# Shaping a minibinder for a bacterial tyrosine recombinase domain

The target, from a bacterial Tyr recombinase domain-containing protein: MKERKHLSEQEVHSLISSLPDSINHIRNQCLIAVCFSHGLRASELTGLMLSDVNMDEKTIHITRLKNGLSTNQPLQSLEYQLLIQWLEQRNTSVHYAEPWLFLSRKGGRLSRQQIFRIIRDSGLSADLNIAAHPHMLRHACGYALADRGTDTRLIQDYLGHRNIQHTVLYTASNVARFRSIKL

The starting binder, 65 residues long: DEEEEEMSDALYEILNILYQIFSKLSKKFKKKNPGSGRAKIVEKIIDFFEDFLEELYEKAEEREA

Co-folded model of the target and the binder:
């Protein structure tokens, strides 16, 4: 029996709803929702800027690391509502002028280790009682897209994958599975 | 390989088990003695495991995608 590598969409919602009350409650809810909705790595999450988010258009610019495909993606319903709340709270901070979307208590960019701790603690506080980590949320995003029947190529592009080596086949409009079929 | 993929999966499973144990231990230490030396040491161990888990996940993701 294999160890679990991702969370279900319902379990992600459980993480968000189970966060303990704190001054960072809204920030942490929003952070987890954004991480799941866009399948972010921890380092990509810490690098999000206010300028990446367009609340009027309901879009977010995702810069992928490691030569990944950067994209503009629509904001999902839950994360949009949490972003409204977080941005209102953030705007009242003495650190409101900082460029980062998510701020530490001291007003700087959240570290990768802080992201891991937030997600770990949320999982330990939820009913599922596991120490979650960011790639479980990223995998949960991919799994949820696959469950909806999303095209494999679209999932790859959404998650910023460059997994198909030597991209002659990569420029095709079809998923790689159908590219190999010739009639 | 299939052998390399099985080895990576097994290593990930072991590291995740240790990660779960140490994370729950850290929570216990913080509850009894916030800011204790034991809690701080365990947190550093957890950070180390998190780096490894992320690396193994990235390698597996590159093969699966």
């Amino acid at each position: 029996m294999k160890e679990r590598k991702h969370l279900s969409e319902q379990e992600v919602h459980s993480l968000i709803s189970s966060l303990p009350d704190s001054i960072n409650h809204i920030r942490n809810q929003c952070l987890i929702a954004v991480c799941f909705s866009h399948g972010l790595r921890a380092s990509e999450l810490t690098g999000l800027m206010l300028s990446d988010v367009n609340m009027d258009e309901k879009t977010i610019h995702i810069t992928r690391l490691k030569n990944g495909l950067s994209t503009n993606q629509p904001l999902q319903s839950l994360e949009y509502q949490l972003l409204i709340q977080w941005l209102e709270q953030r705007n009242t901070s003495v650190h409101y002028a900082e460029p980062w979307l998510f701020l530490s208590r001291k007003g700087g960019r959240l570290s990768r280790q802080q992201i891991f701790r937030i997600i770990r603690d949320s999982g330990l506080s939820a009913d599922l009682n596991i120490a979650a980590h960011p790639h479980m949320l990223r995998h949960a995003c991919g799994y949820a897209l696959a469950d909806r029947g999303t095209d494999t190529r679209l999932i790859q592009d959404y998650l910023g994958h460059r997994n198909i080596q030597h991209t002659v086949l990569y420029t095709a409009s079809n998923v790689a599975r159908f590219r190999s079929i010739k009639l | 390989d299939e052998e390399e993929e099985e080895m990576s999966d097994a290593l990930y499973e072991i590291l995740n088990i240790l990660y779960q144990i140490f994370s729950k231990l850290s929570k216990k230490f913080k509850k009894k003695n916030p800011g204790s030396g034991r809690a701080k040491i365990v947190e550093k161990i957890i950070d180390f495991f998190e780096d490894f888990l992320e690396e193994l996940y990235e390698k597996a993701e590159e093969r699966e995608a």

The site is rich in arginine and histidine. The binder's first helix lies along a target loop running from N129 to H133, and also reaches the target's L124 and H135. Its second helix presents acidic side chains to the target's R41, R112, R120 and R138, and covers the target's F116.

All structures here, and all verdicts on whether binding rises, falls or holds, are computed rather than measured. Each step mutates the reference, meaning the best design so far.

## Around the target's R120 and the neighbouring loop

If we introduce L53F, should we expect the binder to improve?

Result: No, expect a decline. On the second helix, leucine only grazes the target's H133, and the larger ring does no more. Meanwhile, binder Y19 loses its hydrogen bond to the backbone of target A132, and binder Y57 leaves target H139. The rigid ring may disturb its surroundings without adding useful contact.

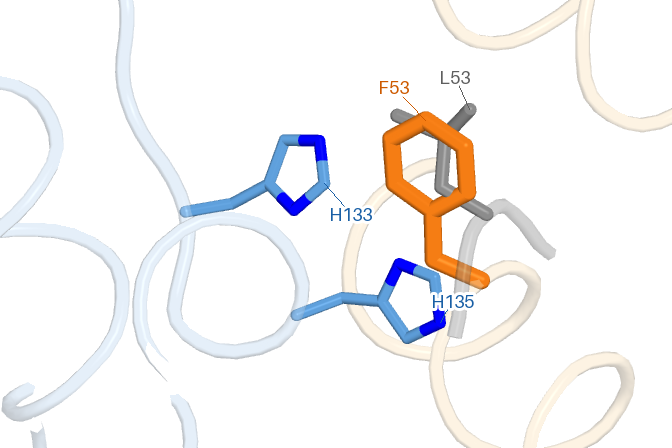
L53F beside target H133 and H135, with the old side chain gray, the new one orange and target residues blue. Throughout, dashed lines are the polar contacts of just the one model drawn; only those that persist from model to model count as bonds in the text.

Would you keep the Q20N variant or drop it?

Result: Drop it, as predicted binding suffers. The shorter amide on the first helix still hydrogen-bonds to the backbone of target A131 and adds contact with I130. Despite other new contacts, binder Y12 lets go of target H135, and binder Y19 loses its backbone bond. Reaching the loop with a shorter side chain may pull the helix out of position.

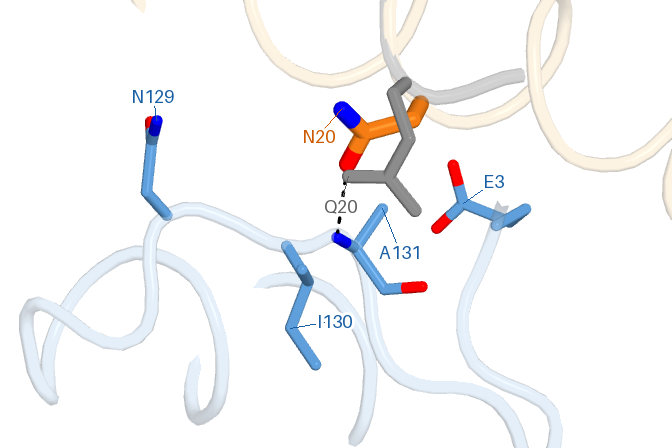
Q20N with target E3, N129, I130 and A131.

What do you predict E50M does to complex formation?

Result: Complex formation is predicted to be disfavoured. The second-helix glutamate rests on target F116 and forms a salt bridge with R120. Methionine touches only R120, with no charge to pair, and the binder shifts. Either the lost charge or the fit of the new side chain could be responsible.

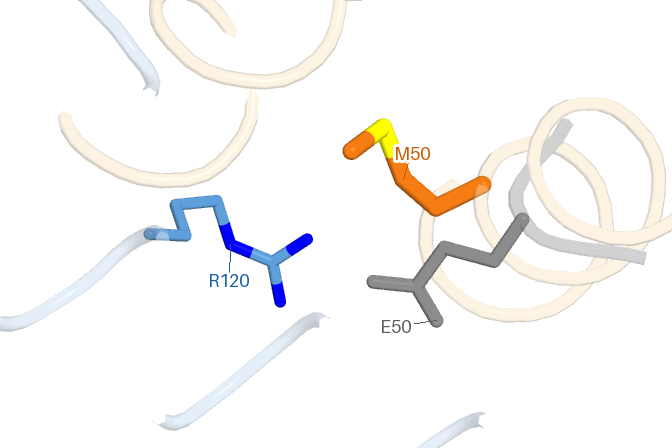
E50M near target R120, with the old binder laid onto the new pose.

Can you tell whether Y19N compromises binding?

Result: Yes, predicted binding is severely compromised. From the first helix, tyrosine lies against target R120, A131 and H133 and hydrogen-bonds to the A132 backbone. With asparagine, the binder cannot be placed reliably, which suggests that the ring anchors it.

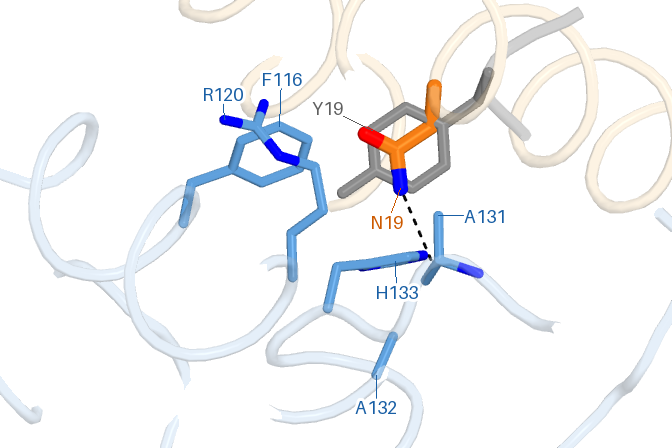
Y19N with target F116, R120, A131, A132 and H133.

Will K27Y let the binder engage the target more strongly?

Result: No, it is expected to engage about as strongly. Further along the first helix, lysine touches target L124 and bonds to its backbone. Tyrosine gives up that bond but spreads over target D121, L124 and S125, apparently an even trade. The starting design remains the reference.

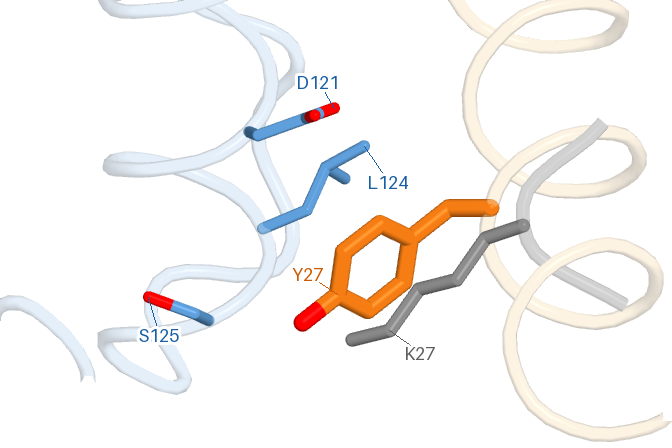
K27Y with target D121, L124 and S125.

## The second helix and the target's R112 to R120

How would binding shift if the binder took on E54D?

Result: It is predicted to strengthen, and E54D joins the reference. Aspartate preserves the salt bridge to target R112 and the contact with F116, and also meets H133. Binder E50 gains contact with that histidine too, including a backbone hydrogen bond, while binder Y19 loses touch with it. The same charge on a shorter side chain may let this helix sit closer.

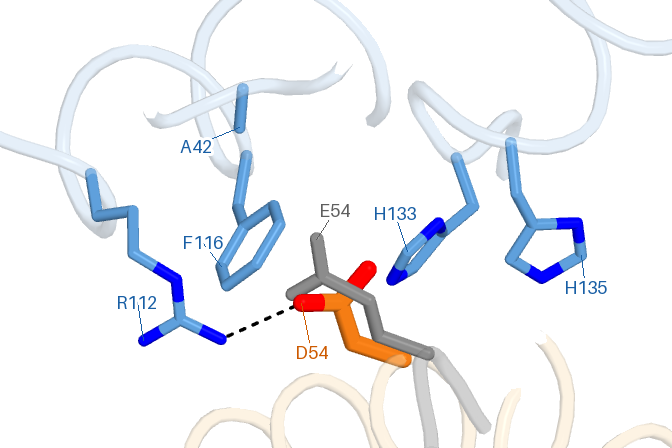
E54D with target A42, R112, F116, H133 and H135.

If we now introduce E50A, should we expect an improvement?

Result: Yes, improvement is expected, and the reference becomes E50A/E54D. Alanine stays against target F116 but gives up the salt bridge to R120 and the contacts with H133. The binder resettles, with its Y19 bonding to target R120, its N16 to target H133, and its E13 pairing with target K5. Since methionine also removes the charge yet fares worse, albeit in the earlier reference, small size is the likelier advantage.

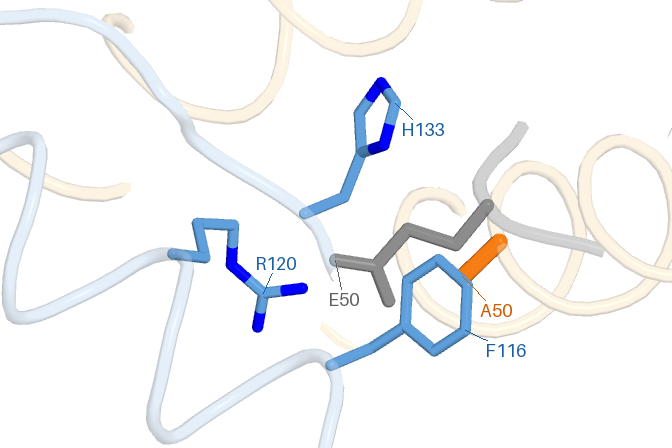
E50A with target F116, R120 and H133.

Is I46M a mutation to keep or to drop?

Result: Drop it, because modelled binding suffers badly. Both side chains lie against target R120. Binder K30 gains a salt bridge to target D121 but nears the like-charged R120, and hydrogen bonds vanish from binder K27 to target N129 and from binder E61 to target H166. Branched isoleucine may hold the interface steadier, though the local contact does not explain so large a loss.

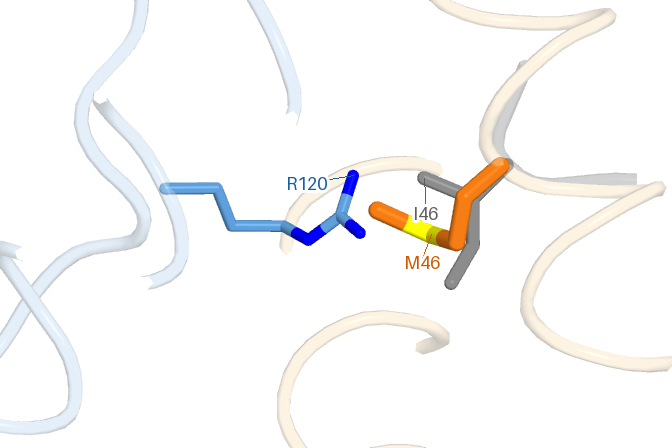
I46M beside target R120.

What is your forecast for complex formation with E43Q?

Result: It is predicted to be strongly disfavoured. Glutamate forms a salt bridge with target R120, whereas glutamine merely brushes R117 and R120. Binder E61 also loses its bond to target H166. The two side chains are similar in size, so charge probably matters here, perhaps especially now that position 50 is neutral.

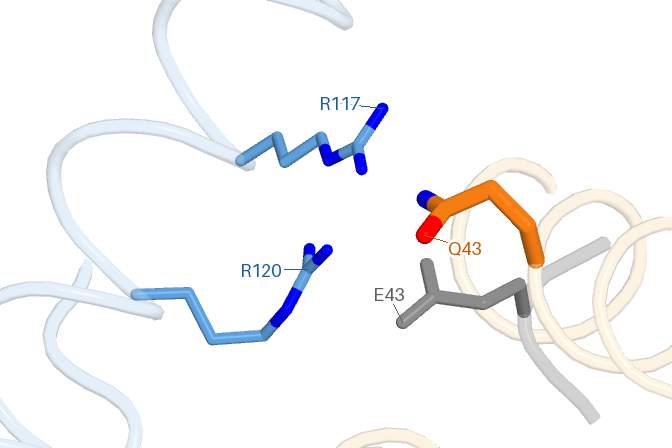
E43Q with target R117 and R120.

## The target's histidines and nearby loops

Does Y19N compromise binding in the E50A/E54D reference?

Result: Yes, computed binding falls steeply. Here tyrosine hydrogen-bonds to target R120 while nestling against R120, A131 and H133. Asparagine again leaves no trustworthy placement, so the second-helix mutations do not appear to make the ring dispensable.

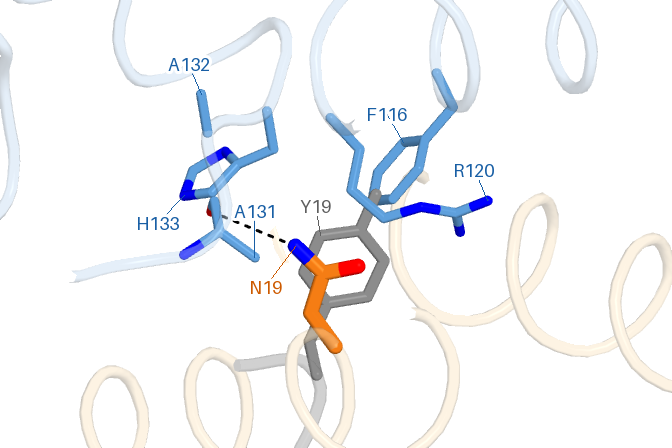
Y19N among target F116, R120, A131, A132 and H133.

Will D54T give the binder a firmer hold?

Result: No, a weaker hold is predicted. Aspartate pairs with target R112, touches F116 and hydrogen-bonds to H135. Threonine retains only a contact with R112, without the salt bridge, and binder Y19 loses its bond to target R120. Taken with E54D, this suggests that the position needs both short reach and negative charge.

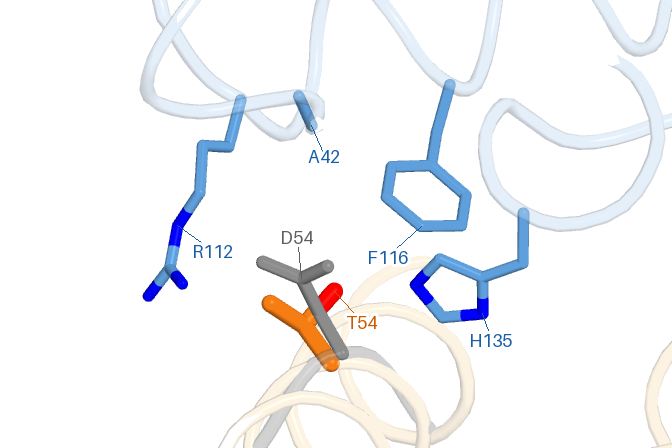
D54T with target A42, R112, F116 and H135.

Which way would binding move with E64D?

Result: It is predicted to stay about level, so the mutation is not carried forward. In the binder's tail, glutamate has no lasting partner. Aspartate touches target N163 and bonds to H166, but binder E61 loses its own bond to that histidine. One interaction seems simply to replace another.

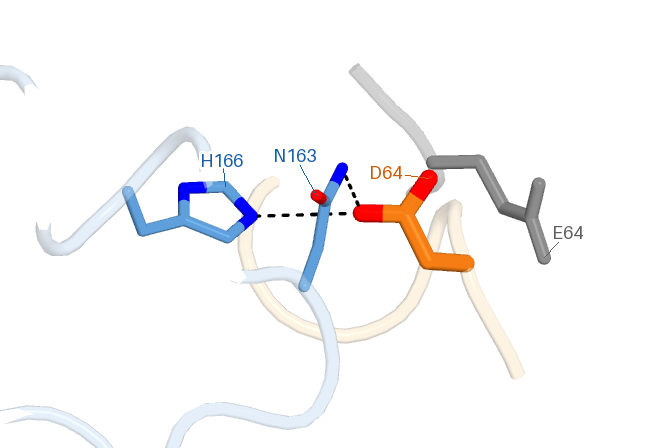
E64D with target N163 and H166.

Should we expect Y19S to improve the binder?

Result: No, expect a large decline. Serine retains a hydroxyl but lacks the ring that spans target R120, A131 and H133, and no dependable bound arrangement emerges. As with asparagine, a small polar group seems unable to replace tyrosine's reach and surface.

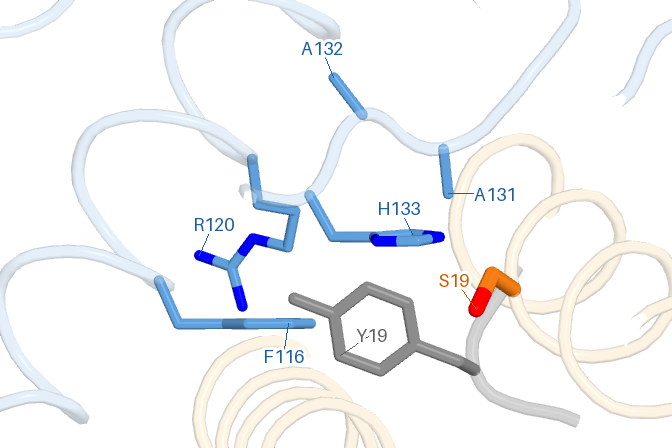
Y19S with target F116, R120, A131, A132 and H133.

Would you keep or drop Q20N in the current reference?

Result: Drop it, as predicted binding suffers greatly this time. Asparagine preserves the bond to the backbone of target A131 but no longer rests against that residue. Binder E13, Y19 and K27 lose polar links to target K5, R120 and N129, respectively. In both references, glutamine's extra length appears to help seat the first helix.

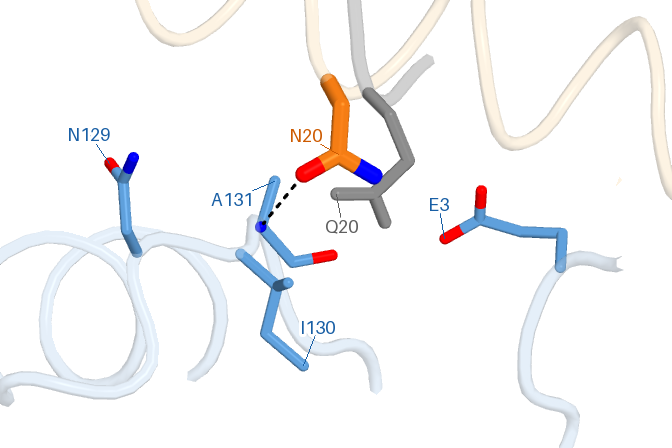
Q20N near target E3, N129, I130 and A131.

What effect on complex formation would you predict for L53M?

Result: Complex formation is predicted to be favoured, and L53M is kept. Leucine only skims target H135 in this reference, whereas methionine settles against H133, with no contact changes seen elsewhere. A flexible, unbranched chain may find a fit that phenylalanine misses in the starting design.

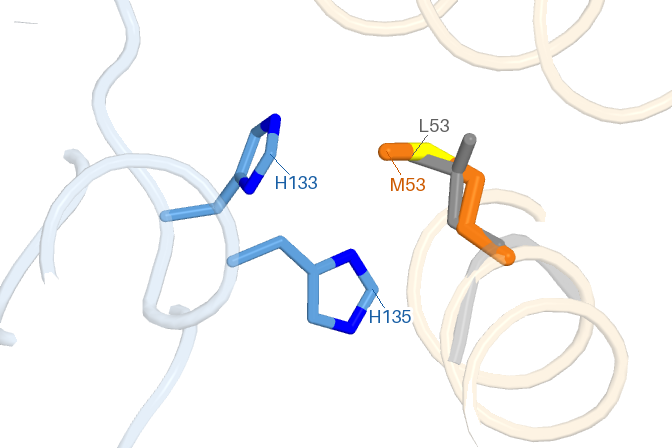
L53M with target H133 and H135.

## The whole interface

The best design is E50A/L53M/E54D, which has a confidently modelled interface and is predicted to bind far better than the start.

Its sequence: DEEEEEMSDALYEILNILYQIFSKLSKKFKKKNPGSGRAKIVEKIIDFFADFMDELYEKAEEREA

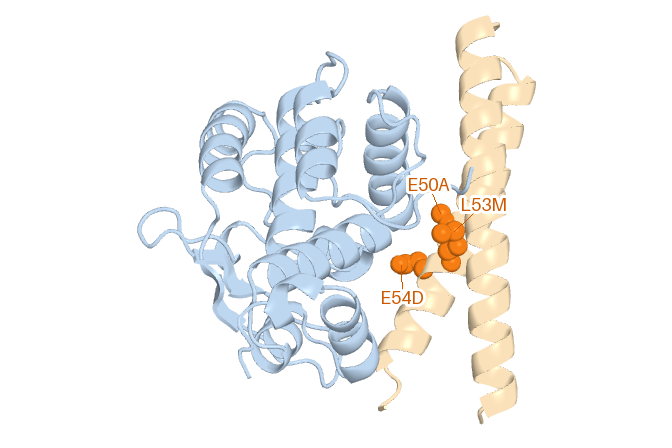
The final complex, with the target pale blue, the binder pale orange and the E50A/L53M/E54D side chains as orange spheres.

On the binder's first helix, the predictions favour tyrosine at 19, lying against target R120, A131 and H133, and glutamine at 20, reaching the A131 backbone. On the second, they favour an acid at 43 and isoleucine at 46 for target R120, a small alanine at 50 over F116, flexible methionine at 53 against H133, and the short acid aspartate at 54 for R112 and H135. Binder positions 27 and 64 each tolerate the one alternative tried.

The predictions argue against small polar residues at 19, a shorter amide at 20, removing the charge at 43 or 54, methionine at 46 or 50, and phenylalanine at 53. Even on this arginine-rich surface, they favour acids only at particular positions, with compact or adaptable nonpolar side chains between them.